Side-chain swaps in an antibody Fv directed at ribosomal protein uL30

The site posed a problem of mixed chemistry: nonpolar helical surfaces lay close to charged side chains, most of them basic, and a binder covering such a surface has to compensate for the water it strips from each charge. The target was the large ribosomal subunit protein uL30 from Xanthomonadales. All structures and binding outcomes described here came from computation, not experiment.

Target sequence: MAKTKATAAKTIRVRLFKSINGCQERHRVSVRALGLRKLNDVRELVDSPSVRGLVNQVSYLVRIEESA

Starting Fv: VH: EVQLVESGGGLVQPGGSLRLSCAASGFTFSDYDMNWVRQAPGKGLEWVGEIWNKADGSTTHYAESVKGRFTISRDDSKNSLYLQMNSLKTEDTAVYYCARENGYEEETGLMLFSLDPWGQGTTVTVSS VL: DIVMTQTPLSLSVTPGQPASISCKSSQSLLLPFGYNLLNWVLQKPGQSPQRLIYEASKRASGVPDRFSGSGSGTDFTLKISRVEAEDVGVYYCMQGYLPPTFGQGTKLEIK

Computed backbone of the complex, before any changes:
């Protein structure tokens, strides 16, 4: 029941690089769905069209970083 | 088994204060966001507020109707969630539930809001 | 705040017959790629609420197959294919934006 569970599937690493203060509520919810809450939070997520769609919606706040 | 048990409800006069507790068991409490939801007699459900998990800094958010009067806190060492209610009004009369926010979808790792489980509730009556 | 409107507010059903409850939101609950921040919750008589459906269509653990959720955006439906006596209670939809808000509830009774 950890915040993020490792999977066998390919993942992407995402970072919140800009504050969510003042952004639209639906964008704030998308950032929260990615598990990102404070500046510079990082999450490993399954690389899927659904996850990438959420990242793309908020690309001005969130960027994909190369997984190690 | 995951369980939530509220306590601390009672009768209080308008303007008074009351502190509710929610005891958690069966899961790693510090990993989860927690919520308070209330239900006035004969009425529907109303979200009261939330507190984020420990790693995310235990940040709180409140419904506008209680902001400035209610304070949510947690003690992760005691697996306990609290609701401090000040300046109580008659419209605060309700059964108060704690609920665990389900933190993530296992297959994707996404965190999509839902509440599971709910406690049994504790009754707060604000009356002259 | 997002307003959630349920219809009907009361429903009386013969055992074994289907039931359908509508929930409409004042704003879209759709995230990209088909995620909807819509939950269904059941409160049985004398009990606390319990999760039935999350993400509009996913059944919670232990929820029978006769319960199904559908819809997207602003219009959502909970269906019970064959109502049983244990299904009586009040059904609430709930949206997951901040602040979370609930529908008024639909009371399901057996006639």
């Amino acid at each position: 029941m950890a915040k993020t569970k490792a999977t066998a599937a390919k993942t992407i690493r995402v970072r919140l690089f800009k504050s969510i203060n003042g952004c639209q509520e639906r964008h704030r919810v998308s950032v929260r769905a990615l598990g990102l809450r404070k500046l510079n939070d990082v999450r490993e997520l399954v690389d899927s069209p659904s996850v990438r769609g959420l990242v793309n919606q908020v690309s001005y706040l969130v960027r994909i970083e190369e997984s190690a | 088994e995951v369980q939530l048990v509220e306590s601390g409800g009672g009768l209080v006069q308008p303007g008074g204060s009351l502190r509710l507790s929610c005891a958690a068991s069966g899961f790693t409490f510090s990993d989860y966001d927690m919520n308070w939801v209330r239900q006035a007699p004969g009425k529907g459900l109303e979200w009261v507020g939330e507190i984020w998990n420990k790693a995310d800094g235990s940040t709180t958010h409140y419904a506008e109707s209680v902001k400035g009067r209610f304070t949510i806190s947690r003690d992760d060492s005691k697996n306990s969630l609290y609701l401090q209610m000040n300046s109580l009004k008659t419209e605060d009369t309700a059964v108060y539930y704690c609920a665990r926010e389900n933190g993530y979808e296992e297959e994707t790792g996404l965190m999509l809001f839902s509440l599971d489980p709910w406690g049994q509730g504790t009754t707060v009556t604000v009356s002259s | 705040d997002i307003v959630m409107t349920q219809t009907p507010l009361s429903l009386s059903v013969t055992p074994g017959q289907p039931a359908s409850i509508s929930c409409k939101s004042s704003q879209s609950l759709l995230l990209p790629f088909g995620y909807n921040l819509l939950n269904w919750v059941l409160q049985k008589p004398g009990q606390s609420p319990q999760r039935l459906i999350y993400e509009a269509s996913k059944r919670a653990s232990g929820v029978p197959d006769r319960f199904s959720g559908s819809g997207s955006g602003t219009d959502f439906t909970l269906k019970i294919s064959r109502v049983e006596a244990e299904d009586v209670g009040v059904y609430y939809c709930m949206q997951g934006y901040l602040p979370p808000t609930f529908g008024q509830g639909t009371k399901l009774e057996i006639k």

Binder residues are marked HC (heavy chain) or LC (light chain) and numbered sequentially along each chain, not by an antibody scheme. Each variant was made from and compared with the parent, the best design up to that point. The first parent was the starting Fv, which could not be placed on the target with confidence.

(1) HC E106W, HC G109E and LC L98Y: predicted binding deteriorated versus the parent. The swaps exchanged an acid for an indole and a flexible glycine for an acid in CDR-H3, and put an aromatic ring in CDR-L3. Neither design had a reliable pose, so contacts could not explain the decline.

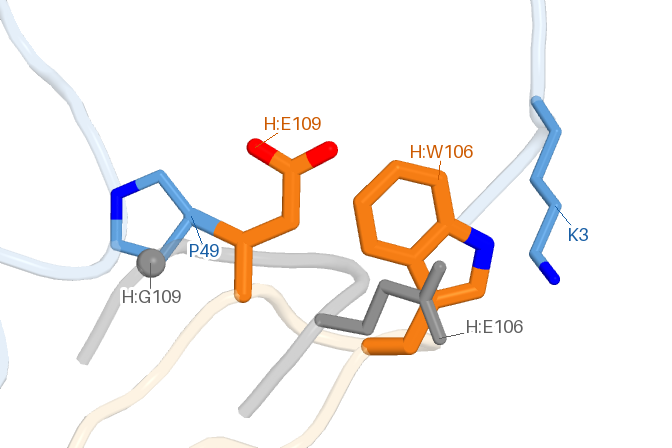
HC G109E and E106W near target K3 and P49, with the parent laid onto the variant's pose (old side chains gray, new ones orange, target residues blue). The close-ups each come from a single predicted structure, whose polar contacts are dashed; only those that persist from model to model count as bonds in the text.

(2) Binding to the target after HC M111Q was predicted to be about the same. Unlike the parent, this variant could be placed: its CDR-H3 glutamine made a main-chain hydrogen bond to the backbone of target A33, rested on target G35 and hydrogen-bonded to target R37. These contacts brought no clear advantage, and methionine was retained.

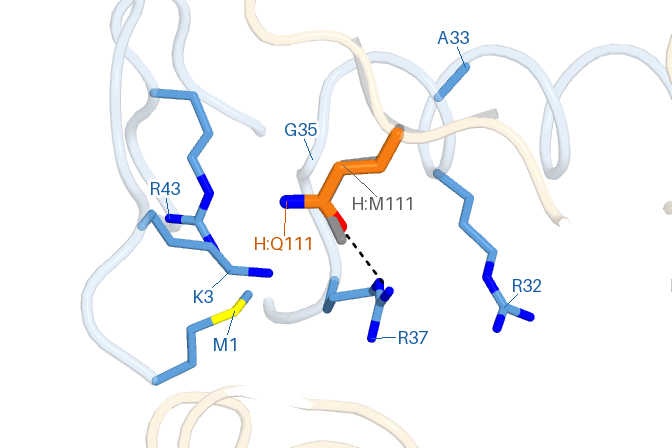
HC M111Q with target A33, G35, R37 and their neighbors.

(3) The effect of HC W52D, LC L31I and LC L37Y was a reduction in predicted target engagement. CDR-H2 traded a large ring for a small acid, while two CDR-L1 leucines changed shape. With no dependable pose before or after, the loss could not be traced to any one swap.

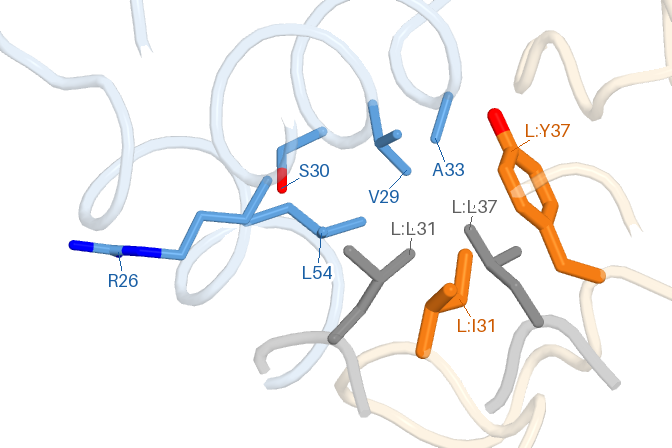
LC L31I and L37Y with target R26, V29, S30, A33 and L54.

(4) Here HC D33E, HC W52E and LC L37V were examined. Predicted binding was diminished by them. Extra negative charge might seem suited to a basic target, but this combination did not benefit, and the pose remained too uncertain to show why.

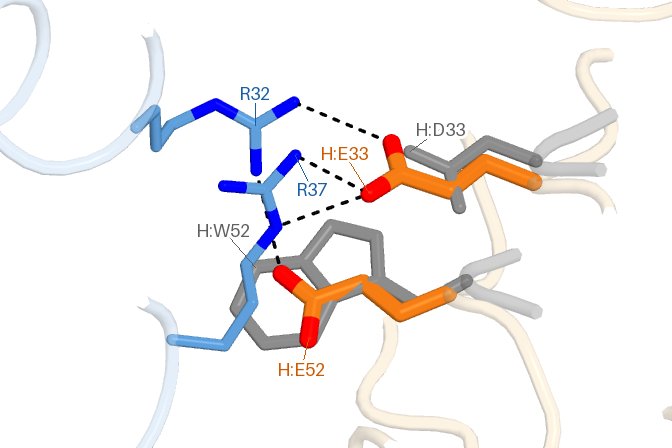
HC D33E and W52E beside target R32 and R37.

(5) HC W52L: modelled binding fell below that of the parent. Neither complex gave trustworthy contacts. Because the swap stood alone and kept the position nonpolar, it suggested that the size or flat aromatic face of the CDR-H2 tryptophan mattered.

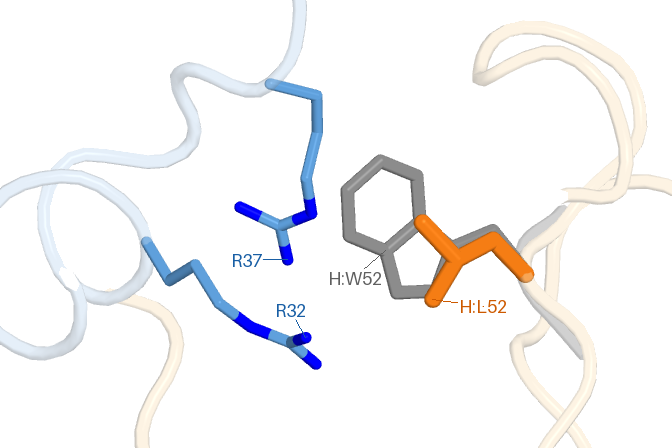
HC W52L beside target R32 and R37.

(6) Binding after HC N53T, LC P32L and LC F33Y was predicted to improve, and a defined pose emerged where the parent had none. In CDR-L1, LC L32 lay against target G53 and L54, and LC Y33 grazed target S50. HC T53 in CDR-H2 made no consistent target contact. A helical glycine leaves an open patch that a leucine can cover, which may have helped, although no swap was tested alone. All three were carried forward in the new parent.

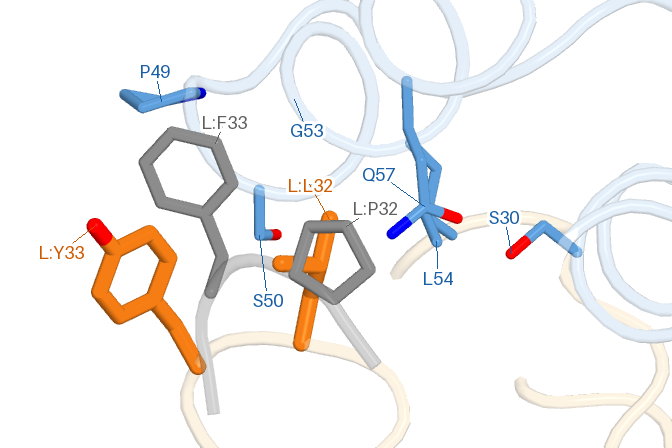
LC P32L and F33Y with target S50, G53, L54 and Q57.

(7) The effect of HC N102W, HC Y104E and LC Y33L was a large drop in predicted engagement. In the parent's CDR-H3, HC Y104 had leaned on target T4 and hydrogen-bonded to its backbone, whereas HC N102 had no lasting contact. LC Y33 had only brushed target S50. The variant could not be placed reliably, perhaps because a tyrosine was missed or the added tryptophan disturbed the loop.

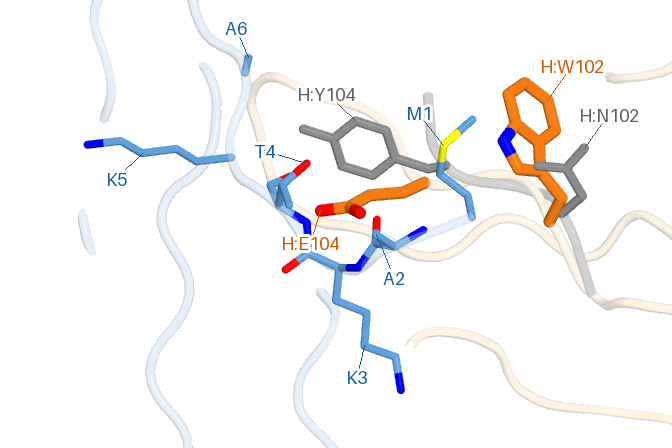
HC Y104E and N102W laid onto the parent's pose, near target M1 through A6.

(8) Here HC W52E, D56E and E101W were examined. Predicted binding was greatly diminished, and the pose became uncertain. HC W52 had packed against target R32 and R37, HC D56 had formed a salt bridge with target R37, and HC E101 another with target R32. Arginine pairs well with both aromatic faces and carboxylates, so changing these partners together probably dismantled a complementary patch.

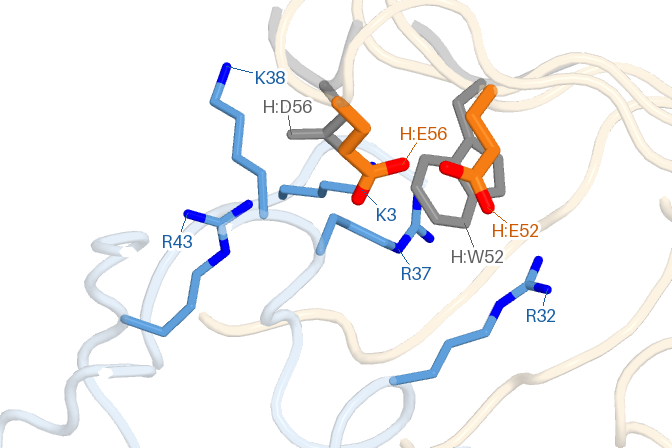
HC D56E and W52E laid onto the parent's pose, near target R32, R37, K38 and R43.

(9) HC Y32L, D33R and G103F: computed binding deteriorated sharply, leaving no credible pose. In the parent's CDR-H1, HC Y32 had rested on target M1 and HC D33 had paired with target R37, while HC G103 in CDR-H3 had no steady contact. Placing a positive charge beside that arginine was a likely cause, but its cost could not be separated from that of the other swaps.

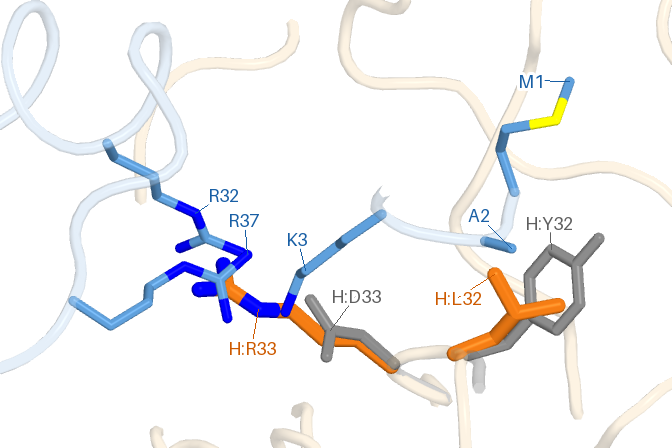
HC D33R and Y32L laid onto the parent's pose, near target M1, R32 and R37.

(10) Binding after HC W52K, HC N102E and LC Y97L was predicted to be much reduced, and the pose was no longer secure. Lysine put a cation where the indole had met target R32 and R37, which may have caused repulsion. The CDR-L3 ring that had covered target V29 was also removed. HC N102 had no regular target contact to lose, though an effect on its loop remained possible.

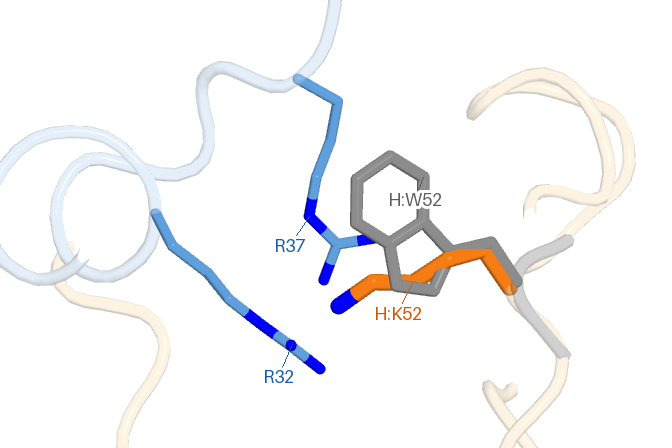
HC W52K laid onto the parent's pose, beside target R32 and R37.

(11) The effect of HC Y32D, W52L and M111Q was a steep fall in modelled engagement, with no reliable placement. HC Y32 had contacted target M1, and HC W52 target R32 and R37. HC M111 had lain against target K3 and shared a backbone hydrogen bond with target A33. On the starting Fv, HC W52L alone had been unfavorable and HC M111Q neutral, which pointed toward the lost rings, although those results might not transfer to this parent.

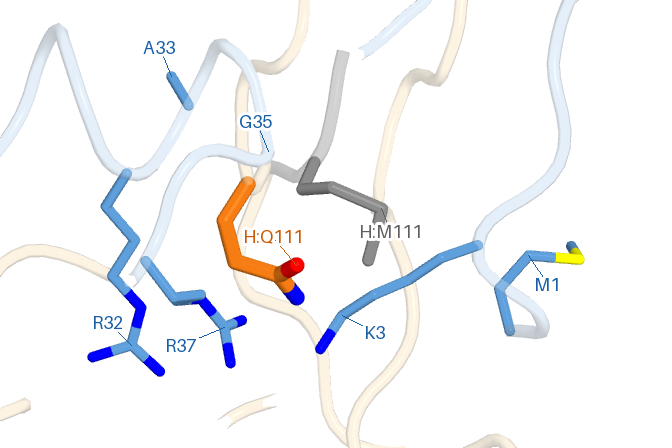
HC M111Q laid onto the parent's pose, near target K3, A33, G35 and R37.

(12) Here HC E101D was examined. Predicted binding was severely diminished by it. The CDR-H3 glutamate had formed a salt bridge with target R32, and the aspartate variant had no dependable pose. The swap kept the charge and removed only a methylene group, implying that the reach or geometry of the carboxylate mattered.

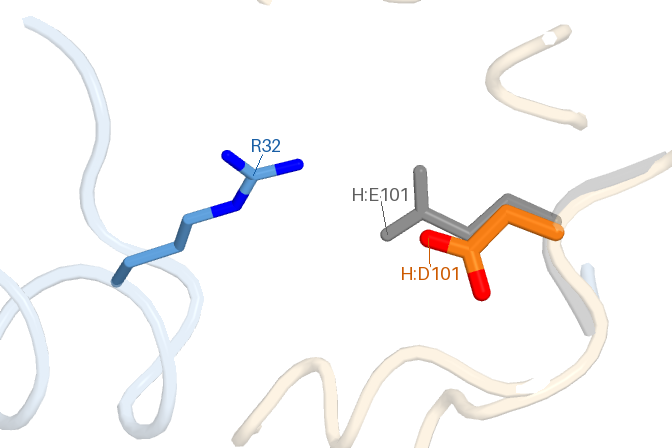
HC E101D laid onto the parent's pose, beside target R32.

(13) HC D56Y: predicted binding declined versus the parent. The CDR-H2 aspartate had packed and formed a salt bridge with target R37, while sitting near the like charge of target D41. Tyrosine removed the charge behind both the attraction and the repulsion, and the pose became doubtful. The salt bridge was apparently worth more than relief from the neighboring acid.

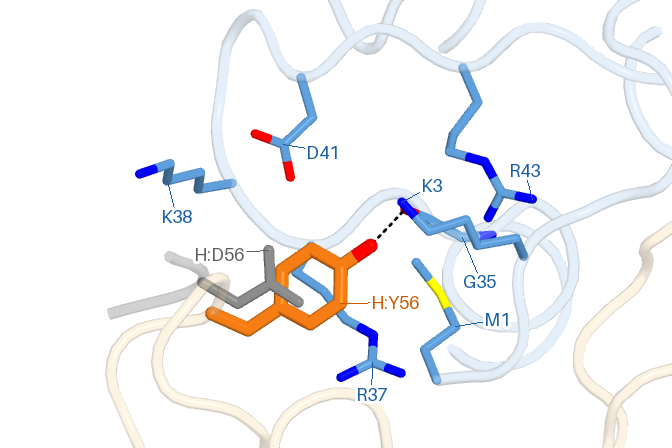
HC D56Y with target R37, K38, D41 and R43.

(14) Binding after HC T108V was predicted to be far weaker, and the variant could not be positioned with confidence. The CDR-H3 threonine had made a backbone-to-backbone hydrogen bond with target V46 and touched target V51. Valine is similar in shape and could in principle do both, so the contacts did not explain the loss. The hydroxyl may have helped to hold the loop's conformation.

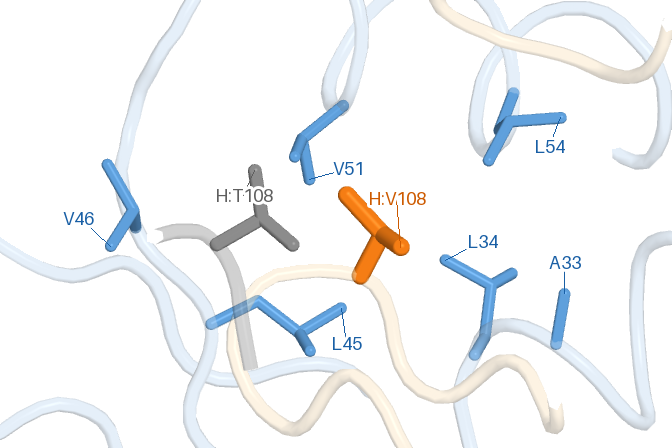
HC T108V laid onto the parent's pose, near target L45, V46 and V51.

(15) The effect of HC L110A was a large reduction in computed engagement. This CDR-H3 leucine had nestled against target L34 and L54, bridging nonpolar residues from two helices. The alanine variant lacked a reliable pose, presumably because a methyl group was too small to fill that space.

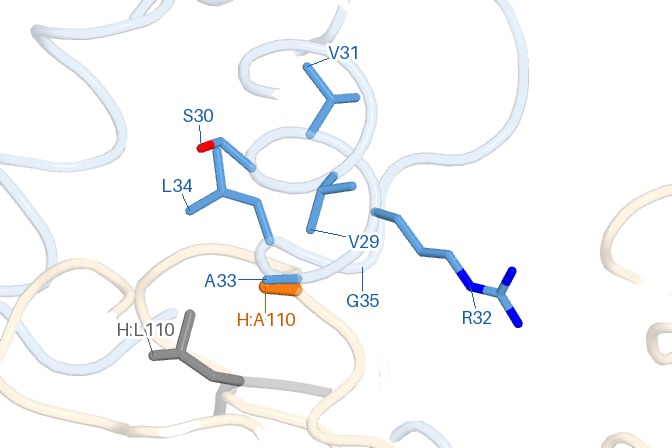
HC L110A laid onto the parent's pose, near target V29 through G35.

(16) Here LC L98G was examined. Predicted binding was greatly enhanced by it. Leucine and glycine alike only skimmed target E25, and the contacts changed elsewhere: LC Y35 gained packing against target L54 and LC Y97 against target R26, while HC W52 lost its contact with target R32. Removing bulk or freeing the CDR-L3 backbone may have let the light chain settle more closely. This variant became the parent.

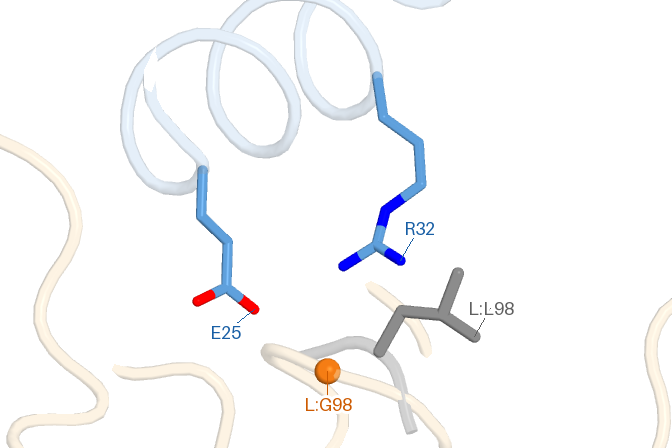
LC L98G with target E25 and R32.

(17) HC L112K, LC Y33N and LC Y97F: predicted binding deteriorated markedly, and no trustworthy pose remained. HC L112 in CDR-H3 had lightly touched target A33, LC Y33 had covered target S50 and G53, and LC Y97 had lain across target E25, R26 and V29. A new charge near a nonpolar surface, a lost ring and a lost hydroxyl could each have contributed.

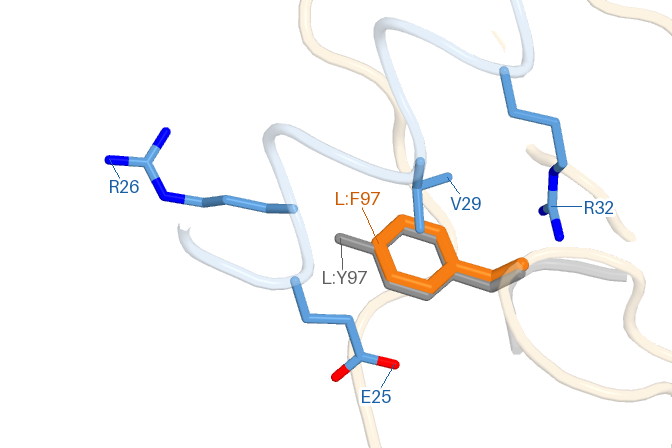
LC Y97F laid onto the parent's pose, near target E25, R26, V29 and R32.

(18) Binding after LC Y35N was predicted to be greatly reduced. The CDR-L1 tyrosine had hydrogen-bonded to target S50 and packed against target S50 and L54. Asparagine kept no stable target contact, and the pose shifted. Although able to form hydrogen bonds, it probably lacked the length and nonpolar surface to replace the ring.

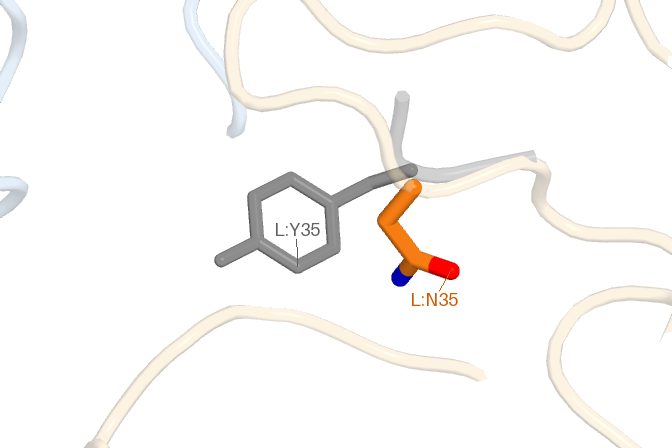
LC Y35N with the parent laid onto the variant's pose and no target residue close enough to be drawn.

The best design overall was variant 16, which carried HC N53T and LC P32L, F33Y and L98G. Its predicted binding was far better than that of the starting Fv, and its interface was modelled with moderate confidence.

Final Fv: VH: EVQLVESGGGLVQPGGSLRLSCAASGFTFSDYDMNWVRQAPGKGLEWVGEIWTKADGSTTHYAESVKGRFTISRDDSKNSLYLQMNSLKTEDTAVYYCARENGYEEETGLMLFSLDPWGQGTTVTVSS VL: DIVMTQTPLSLSVTPGQPASISCKSSQSLLLLYGYNLLNWVLQKPGQSPQRLIYEASKRASGVPDRFSGSGSGTDFTLKISRVEAEDVGVYYCMQGYGPPTFGQGTKLEIK

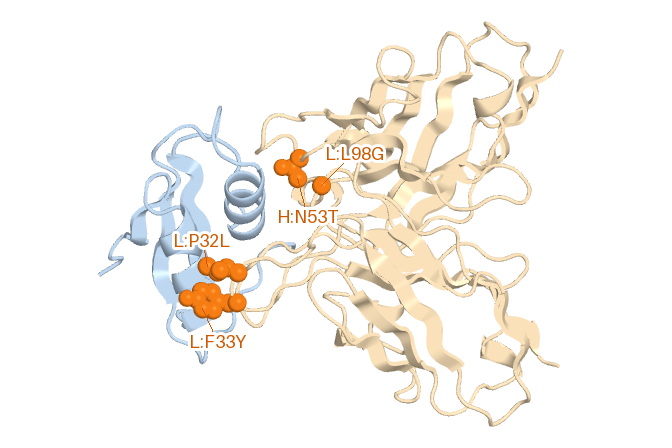
The whole final complex, with the target pale blue, the binder pale orange and the side chains that differ from the start as orange spheres.

At the target's basic patch, the predictions favored acids around an aromatic ring. In the final model, HC D33 and D56 formed salt bridges with target R37, HC D56 also reached target R43, and HC W52 lay against target R37. Glutamate was strongly preferred to aspartate at HC 101, although its earlier salt bridge with target R32 was not among the final contacts.

On the nonpolar surface, the predictions favored a full-sized aliphatic side chain at HC 110, where leucine met target L34, V51 and L54. It was flanked by backbone hydrogen bonds from HC T108 to target V46 and from HC M111 to target A33. The light chain covered the helices with leucines and tyrosines: LC L32, Y33 and Y35 along target S50 to Q57, and LC L31 and Y97 along target E25 to V29. Of these light-chain residues, only Y35 was tested alone. Beside LC Y97, glycine at LC 98 was much preferred to leucine.

The predictions argued against replacing the rings at HC W52 or LC Y35 with smaller groups, trimming HC L110 or exchanging the acid at HC 56 for tyrosine. They also disfavored cations facing the target's arginines, though only in combined swaps. Even conservative swaps, HC E101D and T108V, carried large predicted costs.